The starting design is a nanobody set against the PAZ domain of Protein argonaute 7 from Arabidopsis thaliana. Nothing here is measured: every structure and every effect on binding is a computed prediction.

Target sequence: EFLTDLPRNKGRELSLEEKREVEKALKNIRVFVCHRETVQRYRVYGLTEEITENIWFPDREGKYLRLMSYFKDHYGYEIQFKNLPCLQISRARPCYLPMELCMICE

Starting nanobody: QVQLVESGGGLVQPGGSLRLSCAASGFPFKRYVMNWVRQPPGKGLEWVSGIAVLGIFTTYADSVEGRFTIIRDNDKKMVYLQMTSLKTEDTAVYYCARYRRRGRRVEFAHEGQGTQVTVSS

This is the structural model for those sequences.
């Protein structure tokens, strides 16, 4: 099941302590996503400082895009848990996955 | 085969406390949302609380919020329900259950016998 699956989950913003607990729980864990045609697996390196609604990242040409707009335009997916951080799947690059699209591997 | 074994119920006075346990086996426990549901005498099942796979996100029915706490231990494959400030209305058989999404509807699959909680003077 997805990381955010839960009856009546409203997706409230996480406290600093809750973020630390999520990072601890995801240490050495891989996640997979199903928003593409093929299942992709990623190692989690941490959580973003910003909530998903406020995340911008540079495209190939260096132009900054809103993450929520990117998922809507490229995957046809409207992110619902916009007050949660994203997972960081790269140490160095701005590669982010919404928690609602991720499942724990194995 | 899937097993969910509830325990920790009993007879308690109003205002009292109990801690229910659920031991899970036969499925990849850490990948499932877990819930407590209850069946009061002569009534249908009522959702009580749920906990997401990481154990961080929790939700509660309005009738129990502030009084009950759901906890999971993925290493031990256990779910707990800490109940405080118990009321006679909390009298029910309590089951732990797996979360199941069927389209837009959410359904619960309980496998165990449940554990009886009776709150009376």
């Amino acid at each position: 099941e997805f990381l955010t699956d839960l009856p009546r989950n409203k997706g409230r913003e996480l406290s600093l302590e809750e973020k630390r607990e999520v990072e601890k729980a995801l240490k050495n864990i891989r996640v997979f996503v199903c928003h593409r045609e093929t299942v992709q697996r990623y190692r989690v390196y941490g959580l973003t400082e910003e909530i998903t609604e406020n995340i911008w990242f540079p495209d190939r040409e260096g132009k900054y895009l809103r993450l929520m707009s990117y998922f809507k335009d490229h995957y046809g997916y409207e992110i619902q848990f916009k007050n949660l951080p994203c997972l960081q799947i790269s140490r160095a690059r701005p590669c982010y996955l919404p928690m609602e699209l991720c499942m724990i591997c194995e | 085969q899937v097993q969910l074994v509830e325990s920790g119920g009993g007879l308690v006075q109003p205002g009292g406390s109990l801690r229910l346990s659920c031991a899970a086996s036969g499925f990849p426990f850490k990948r499932y949302v877990m819930n407590w549901v209850r069946q009061p005498p002569g009534k249908g099942l009522e959702w009580v609380s749920g906990i997401a796979v990481l154990g961080i996100f929790t939700t509660y029915a309005d009738s129990v919020e502030g009084r009950f706490t759901i906890i999971r231990d993925n290493d031990k494959k256990m779910v707990y329900l800490q109940m405080t400030s118990l009321k006679t209305e909390d009298t029910a058989v309590y089951y732990c259950a797996r979360y199941r999404r069927r389209g837009r509807r959410v359904e619960f699959a309980h496998e165990g016998q449940g554990t009886q909680v009776t709150v009376s003077s």

Numbering runs sequentially along each chain and follows no antibody scheme. The binder's second variable loop covers a largely hydrophobic patch: V53 and L54 meet target L3, I56 lies against the helix bearing target V22, and F57 reaches target L14 and L84. Binder W47, T59 and D62 hold the target loop around P7 and R8, while binder R31 and V33 sit by the target's N-terminus. Each mutant is made from, and compared with, the best design so far, called the baseline.

## Mutant 1: R31→F

Binder R31 makes a backbone hydrogen bond with target E1 and rests against target E106. With phenylalanine there, predicted affinity falls, and the start remains the baseline. The mutant has no reliable pose, so the cause is unclear.

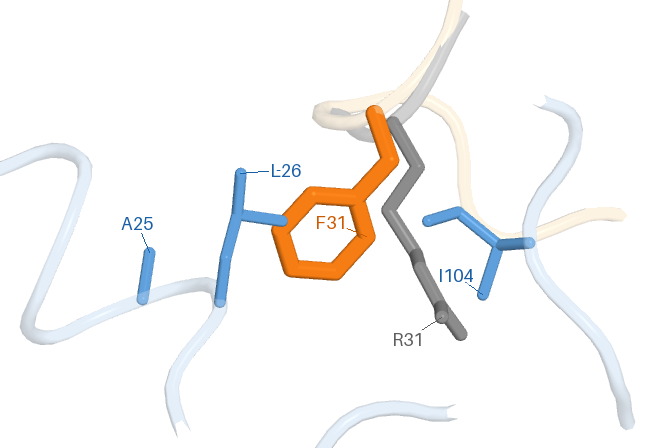
R31→F near target A25, L26 and I104, with the old binder overlaid on the new pose, the old side chain gray, the new one orange and target residues blue. Throughout, dashed lines are the polar contacts of just the one model drawn; only those that persist from model to model count as bonds in the text.

## Mutant 2: K30→R/V33→A

Binder K30 grazes target I104 and E106, while V33 lies against target E1, D5 and L6 and hydrogen-bonds to E1 through its backbone. The pair brings a slight predicted gain and becomes the baseline.

The smaller A33 only brushes its neighbors, but binder R31 gains a hydrogen bond to target C105, and the binder's I56 backbone gains one to target R12. The loops may be settling differently, though neither change can be credited alone.

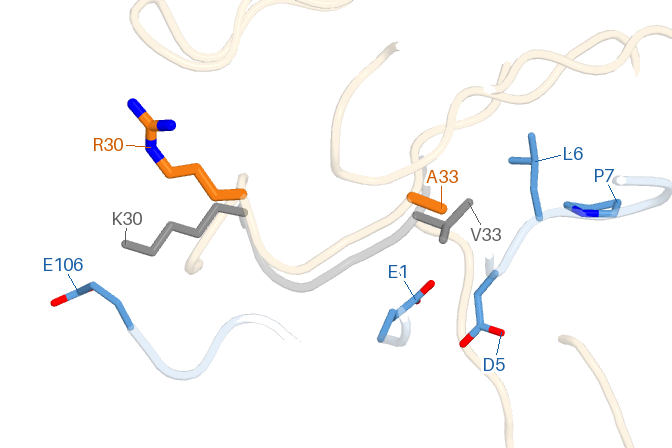
K30→R/V33→A with target E1, D5, L6, P7 and E106.

## Mutant 3: R31→Y/T59→Q

Binder R31 hydrogen-bonds to both ends of the target chain. Binder T59 lies along target L6 to N9 and bonds to the backbone of P7. The predicted effect is negative, and both changes are dropped. No dependable pose emerges; a longer glutamine might misplace the hydrogen bond, but the tyrosine could equally be responsible.

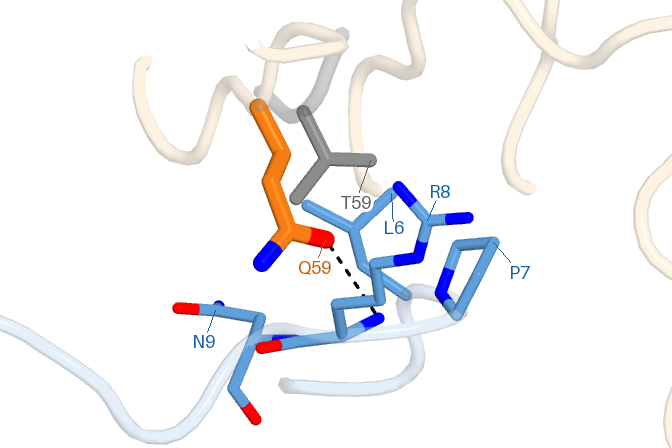
T59→Q beside target L6, P7, R8 and N9.

## Mutant 4: V53→F/V106→I

Binder V53 touches target E1 and L3, whereas binder V106 has no lasting contact. The result is a predicted loss, so the baseline stands. Both changes add hydrophobic bulk, but the placement is too uncertain to show which matters.

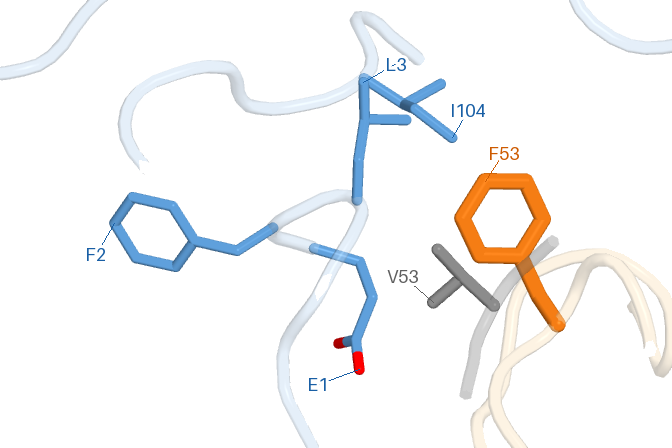
V53→F with target E1, F2, L3 and I104.

## Mutant 5: Y32→H/T59→F

Binder Y32 only skims target E1, while T59 holds the target loop at P7. Predicted affinity falls sharply, and the pair is discarded. There is no trustworthy pose to inspect. Phenylalanine lacks threonine's hydroxyl and needs much more room, which is a plausible cost, although the histidine may contribute.

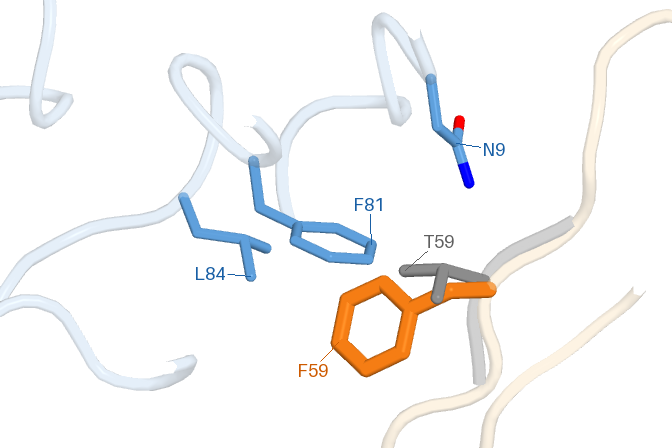
T59→F near target N9, F81 and L84, with the old binder overlaid on the new pose.

## Mutant 6: V53→F

Here binder V53, beside target E1 and L3, changes by itself. The predicted effect is negative, and valine stays. Although the pose is again unresolved, this shows that phenylalanine is unfavorable on this baseline even without V106→I.

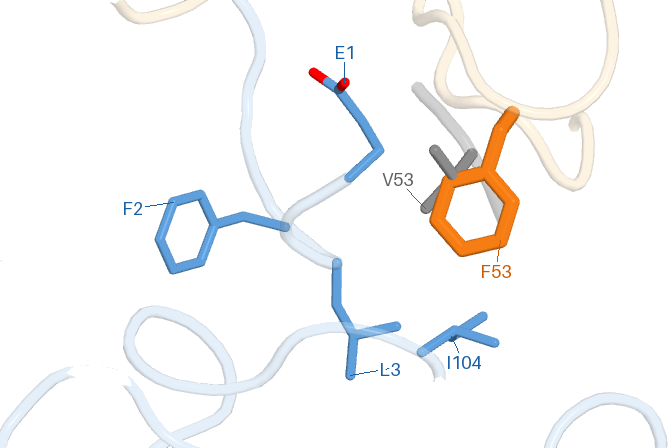
V53→F alone, among target E1, F2, L3 and I104.

## Mutant 7: P28→T/V106→L

Neither P28 nor V106 of the binder touches the target consistently. Predicted affinity rises slightly, and both changes carry forward.

The new residues also lack steady contacts, though the backbone of binder A33 now bonds to target E1. Proline restricts the backbone, so its removal may relax the first variable loop, but that cannot be separated from the leucine's effect.

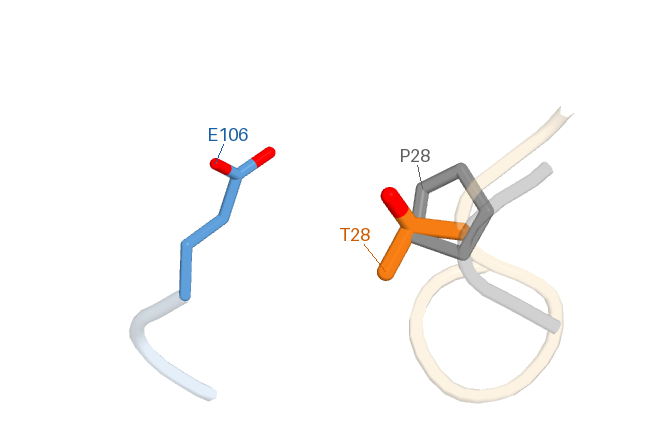
P28→T with target E106.

## Mutant 8: R31→F

On this baseline, binder R31 has its backbone bond to target E1 and a salt bridge to target E106. Phenylalanine gives a slight predicted gain and is kept.

Its ring lies against target I104, C105 and E106, while binder L54 loses target L3 and V22. New nonpolar packing may just outweigh what is given up. The same change was a predicted loss in mutant 1, so its value depends on the surrounding sequence.

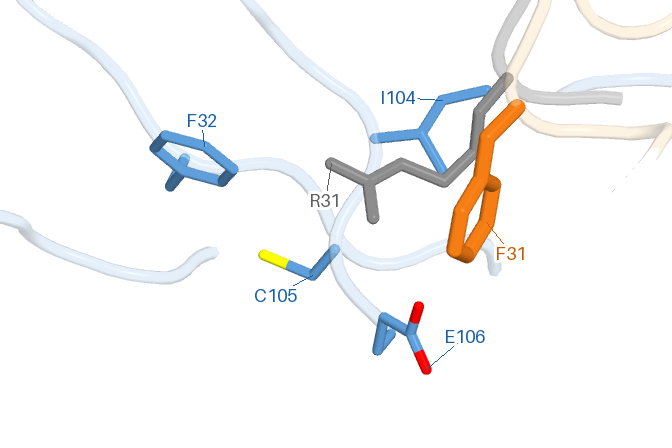
R31→F with target F32, I104, C105 and E106.

## Mutant 9: I56→D

Binder I56 sits against target L3 and V22. Aspartate produces a large predicted loss and is rejected. No convincing pose is found, but chemistry suggests a reason: a carboxylate is costly to take out of water, and these hydrocarbon side chains offer it no partner.

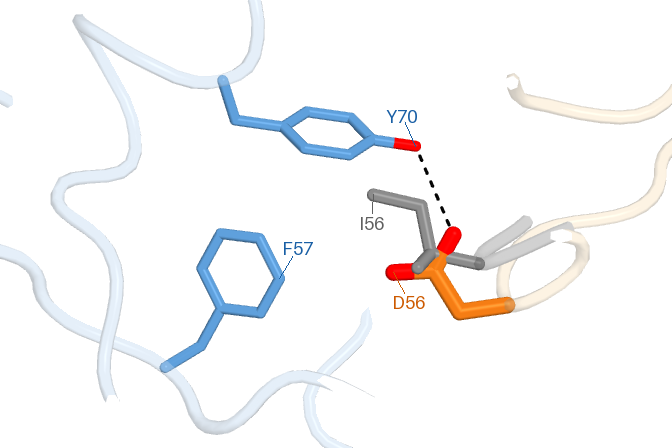
I56→D with target F57 and Y70, the old binder overlaid on the new pose.

## Mutant 10: V53→F

Binder V53 now rests on target L3 alone. This time predicted affinity rises, and F53 joins the baseline.

The ring spans target L3, V22, L26 and M99, apparently filling hydrophobic space beyond valine's reach. Binder F31 moves onto target A25 and I29, and binder Y32 bonds to target E106. Since mutant 6, the binder has acquired T28, L106 and F31. The two rings may cooperate, but any of those changes could explain the reversal.

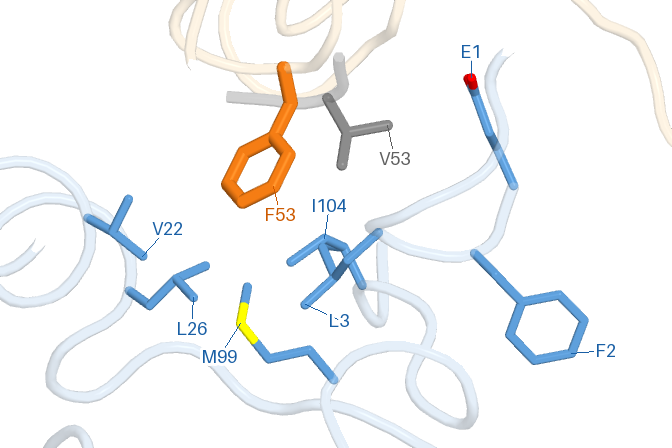
V53→F with target L3, V22, L26, M99 and their neighbors.

## Mutant 11: T59→H

Binder T59 contacts target L6, P7 and R8, with a hydrogen bond to the P7 backbone. Histidine means a predicted loss, leaving the baseline as it is.

H59 touches target L6 and K10 without making that bond. The pose shifts, and binder W47 loses target R8. The ring probably cannot present a hydrogen-bond donor where the short threonine does.

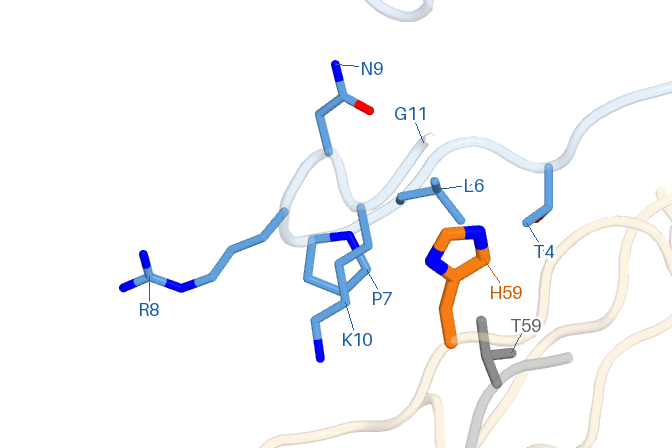
T59→H beside target T4 and L6 to G11.

## Mutant 12: G50→M/I56→W

Binder G50 lightly touches target L6, while I56 meets target L14 and V22 and makes a backbone bond to target R12. The predicted effect is strongly negative, and neither change survives. Both add considerable volume, so crowding is plausible, but with no reliable pose it cannot be traced to either site.

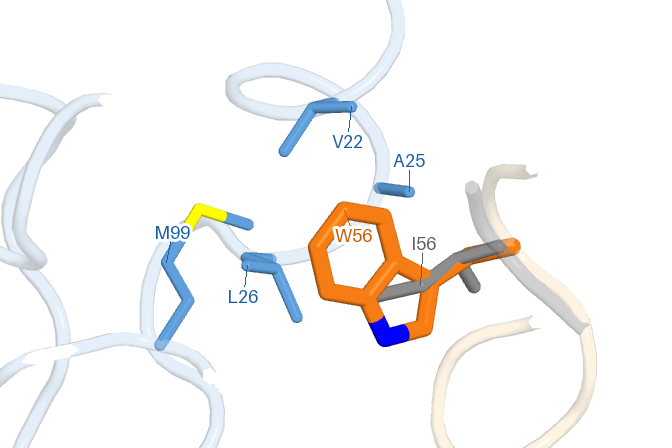
I56→W near target V22, A25, L26 and M99, with the old binder overlaid on the new pose.

## Mutant 13: R30→K

Binder R30 has no persistent target contact, and this change restores the starting lysine. A predicted gain follows, making this the baseline.

K30 has no steady contact either, though neighboring F31 picks up target F2. The effect seems indirect, and the contacts do little to explain it. Arginine arrived as half of a pair, which shows why such changes are worth testing singly.

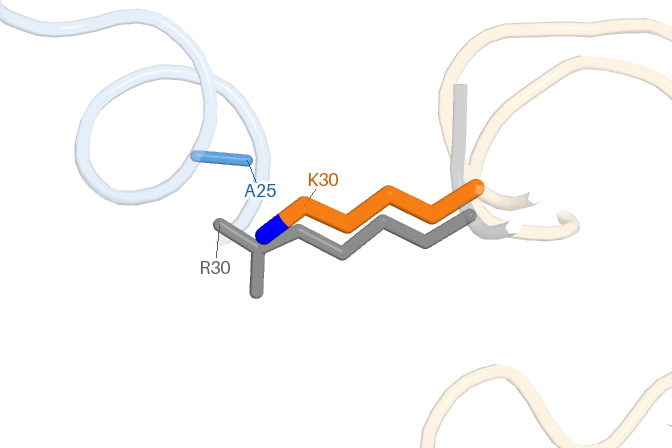
R30→K with target A25.

## Mutant 14: R101→K

Binder R101 forms a salt bridge with target E1. Predicted affinity falls with lysine, so arginine stays.

K101 leans on target F2 and makes no salt bridge. Binder F31 loses target F2 and L26, and binder Y32 loses its bond to target E106. Charge alone seems insufficient: arginine's reach and broad guanidinium group may suit this acidic site better.

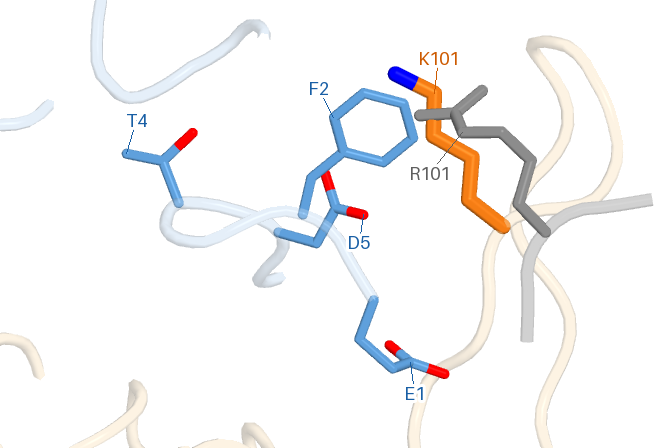
R101→K with target E1, F2, T4 and D5.

## Mutant 15: F53→M/L106→I

Binder F53 nestles among target F2, L3, V22 and M99, while L106 brushes target T4 and D5. Together the changes cause a large predicted loss and are set aside.

M53 reaches only target L3 and L26, binder I106 meets target P7, and binder F31 loses target F2, A25 and L26. Flexible methionine may fill the patch less well than a flat ring, though the isoleucine could share the blame.

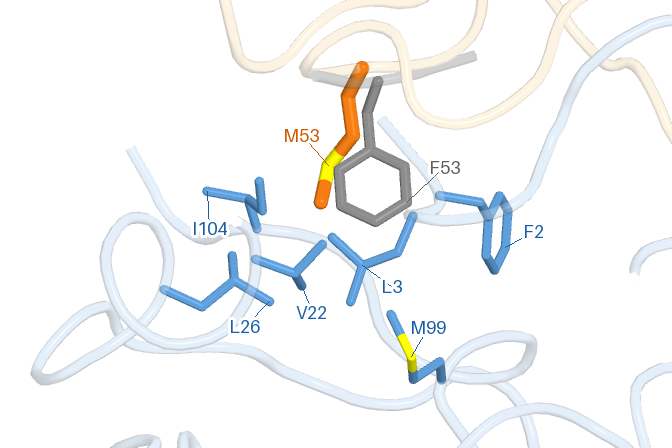
F53→M with target F2, L3, V22, L26, M99 and I104.

## Mutant 16: I51→R

Binder I51 makes only glancing contact with target L6. Predicted affinity is essentially unchanged, and the baseline keeps isoleucine.

R51 has the same marginal contact. Elsewhere, binder F53 gains target L26 while binder F31 loses some packing. The side chain at 51 probably points away from the interface, which would explain why a charge is tolerated.

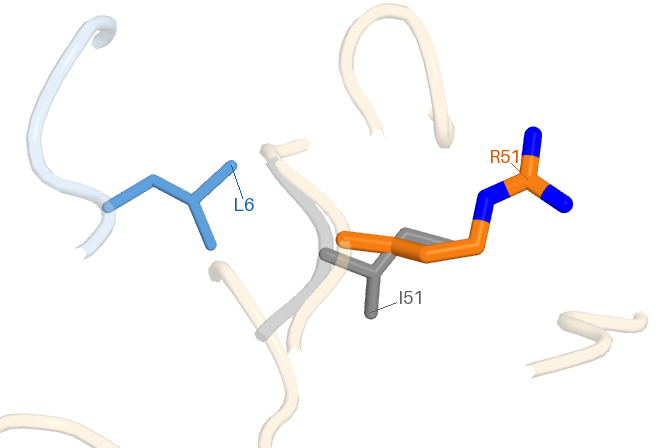
I51→R beside target L6.

## Mutant 17: F57→Y

Binder F57 is surrounded by target L3, N9, G11, R12, L14 and L84. Adding a hydroxyl has a negative predicted effect, and phenylalanine remains.

Y57 bonds to the backbone of target R12 and reaches target F81, but binder A33 loses its packing against target D5 and L6. The new hydrogen bond may not repay the cost of burying a polar group and disturbing other contacts.

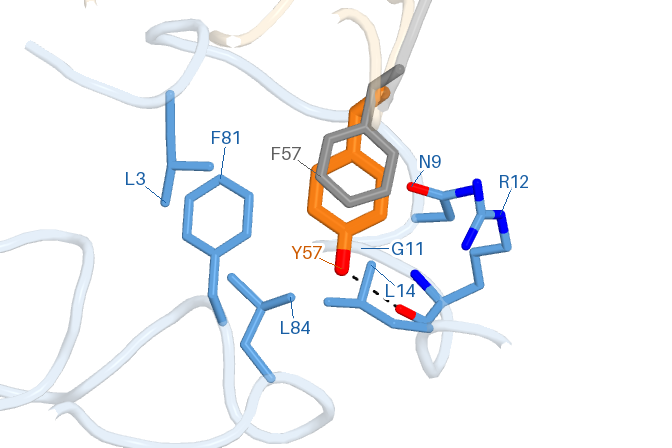
F57→Y among target L3, N9, G11, R12, L14, F81 and L84.

## Mutant 18: T59→D

Binder T59 rests on target L6 and R8 and bonds to the backbone of target P7. With aspartate, predicted affinity falls steeply, and threonine is retained.

D59 gives up those contacts to touch target N9 and bond to its backbone. A charged aspartate cannot donate a hydrogen bond as threonine does. Every mutant altering this position shows a predicted loss, suggesting that both compact shape and hydroxyl matter.

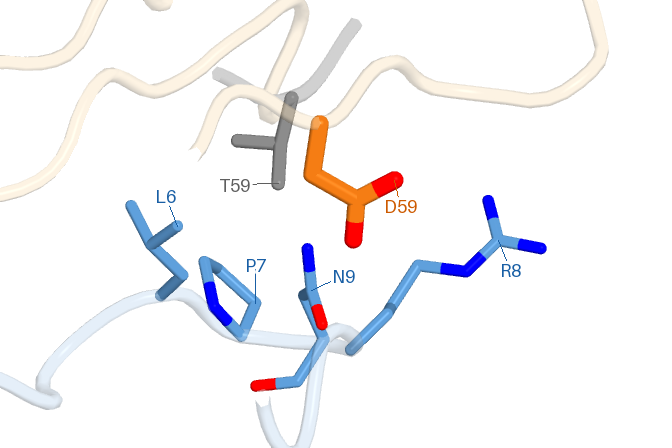
T59→D with target L6, P7, R8 and N9.

## What the target wants

The best design is mutant 13, which differs from the start by P28→T/R31→F/V33→A/V53→F/V106→L. Its predicted gain over the start is large, and its interface is modelled with moderate confidence.

Final sequence: QVQLVESGGGLVQPGGSLRLSCAASGFTFKFYAMNWVRQPPGKGLEWVSGIAFLGIFTTYADSVEGRFTIIRDNDKKMVYLQMTSLKTEDTAVYYCARYRRRGRRLEFAHEGQGTQVTVSS

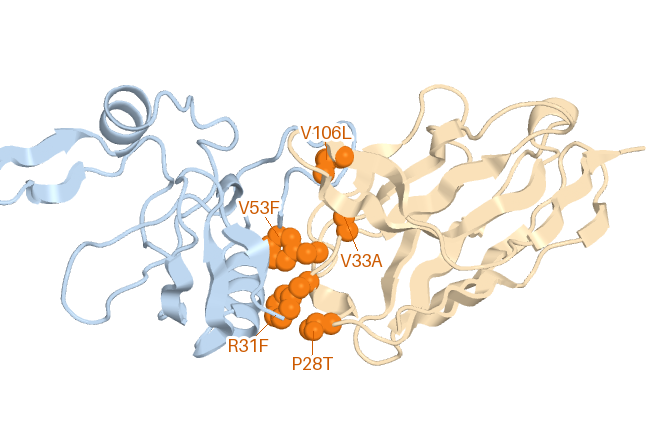
The final complex, with the target pale blue, the binder pale orange and side chains that differ from the start as orange spheres.

The predictions favor aromatic rings on the target's hydrophobic face. Binder F31 covers target F2, A25, L26, I29 and I104, and binder F53 covers target F2, L3, V22 and M99. Each helps only after other changes are in place. Nearby, they favor a medium-sized aliphatic residue at binder position 56 and phenylalanine at 57.

Along the target's N-terminal loop, the preferred arrangement keeps binder T59 bonded to the backbone of target P7 and binder R101 paired with target E1, with a small alanine at binder position 33. Binder W47, Y60 and D62 hold target R8, though no mutant tests them, and binder T28 and Y32 hydrogen-bond to target E106.

The predictions argue against aspartate at binder positions 56 and 59, larger side chains at 59, tyrosine at 57 and lysine at 101. Enlarging 50 and 56 together is also disfavored, as is combining methionine at 53 with isoleucine at 106.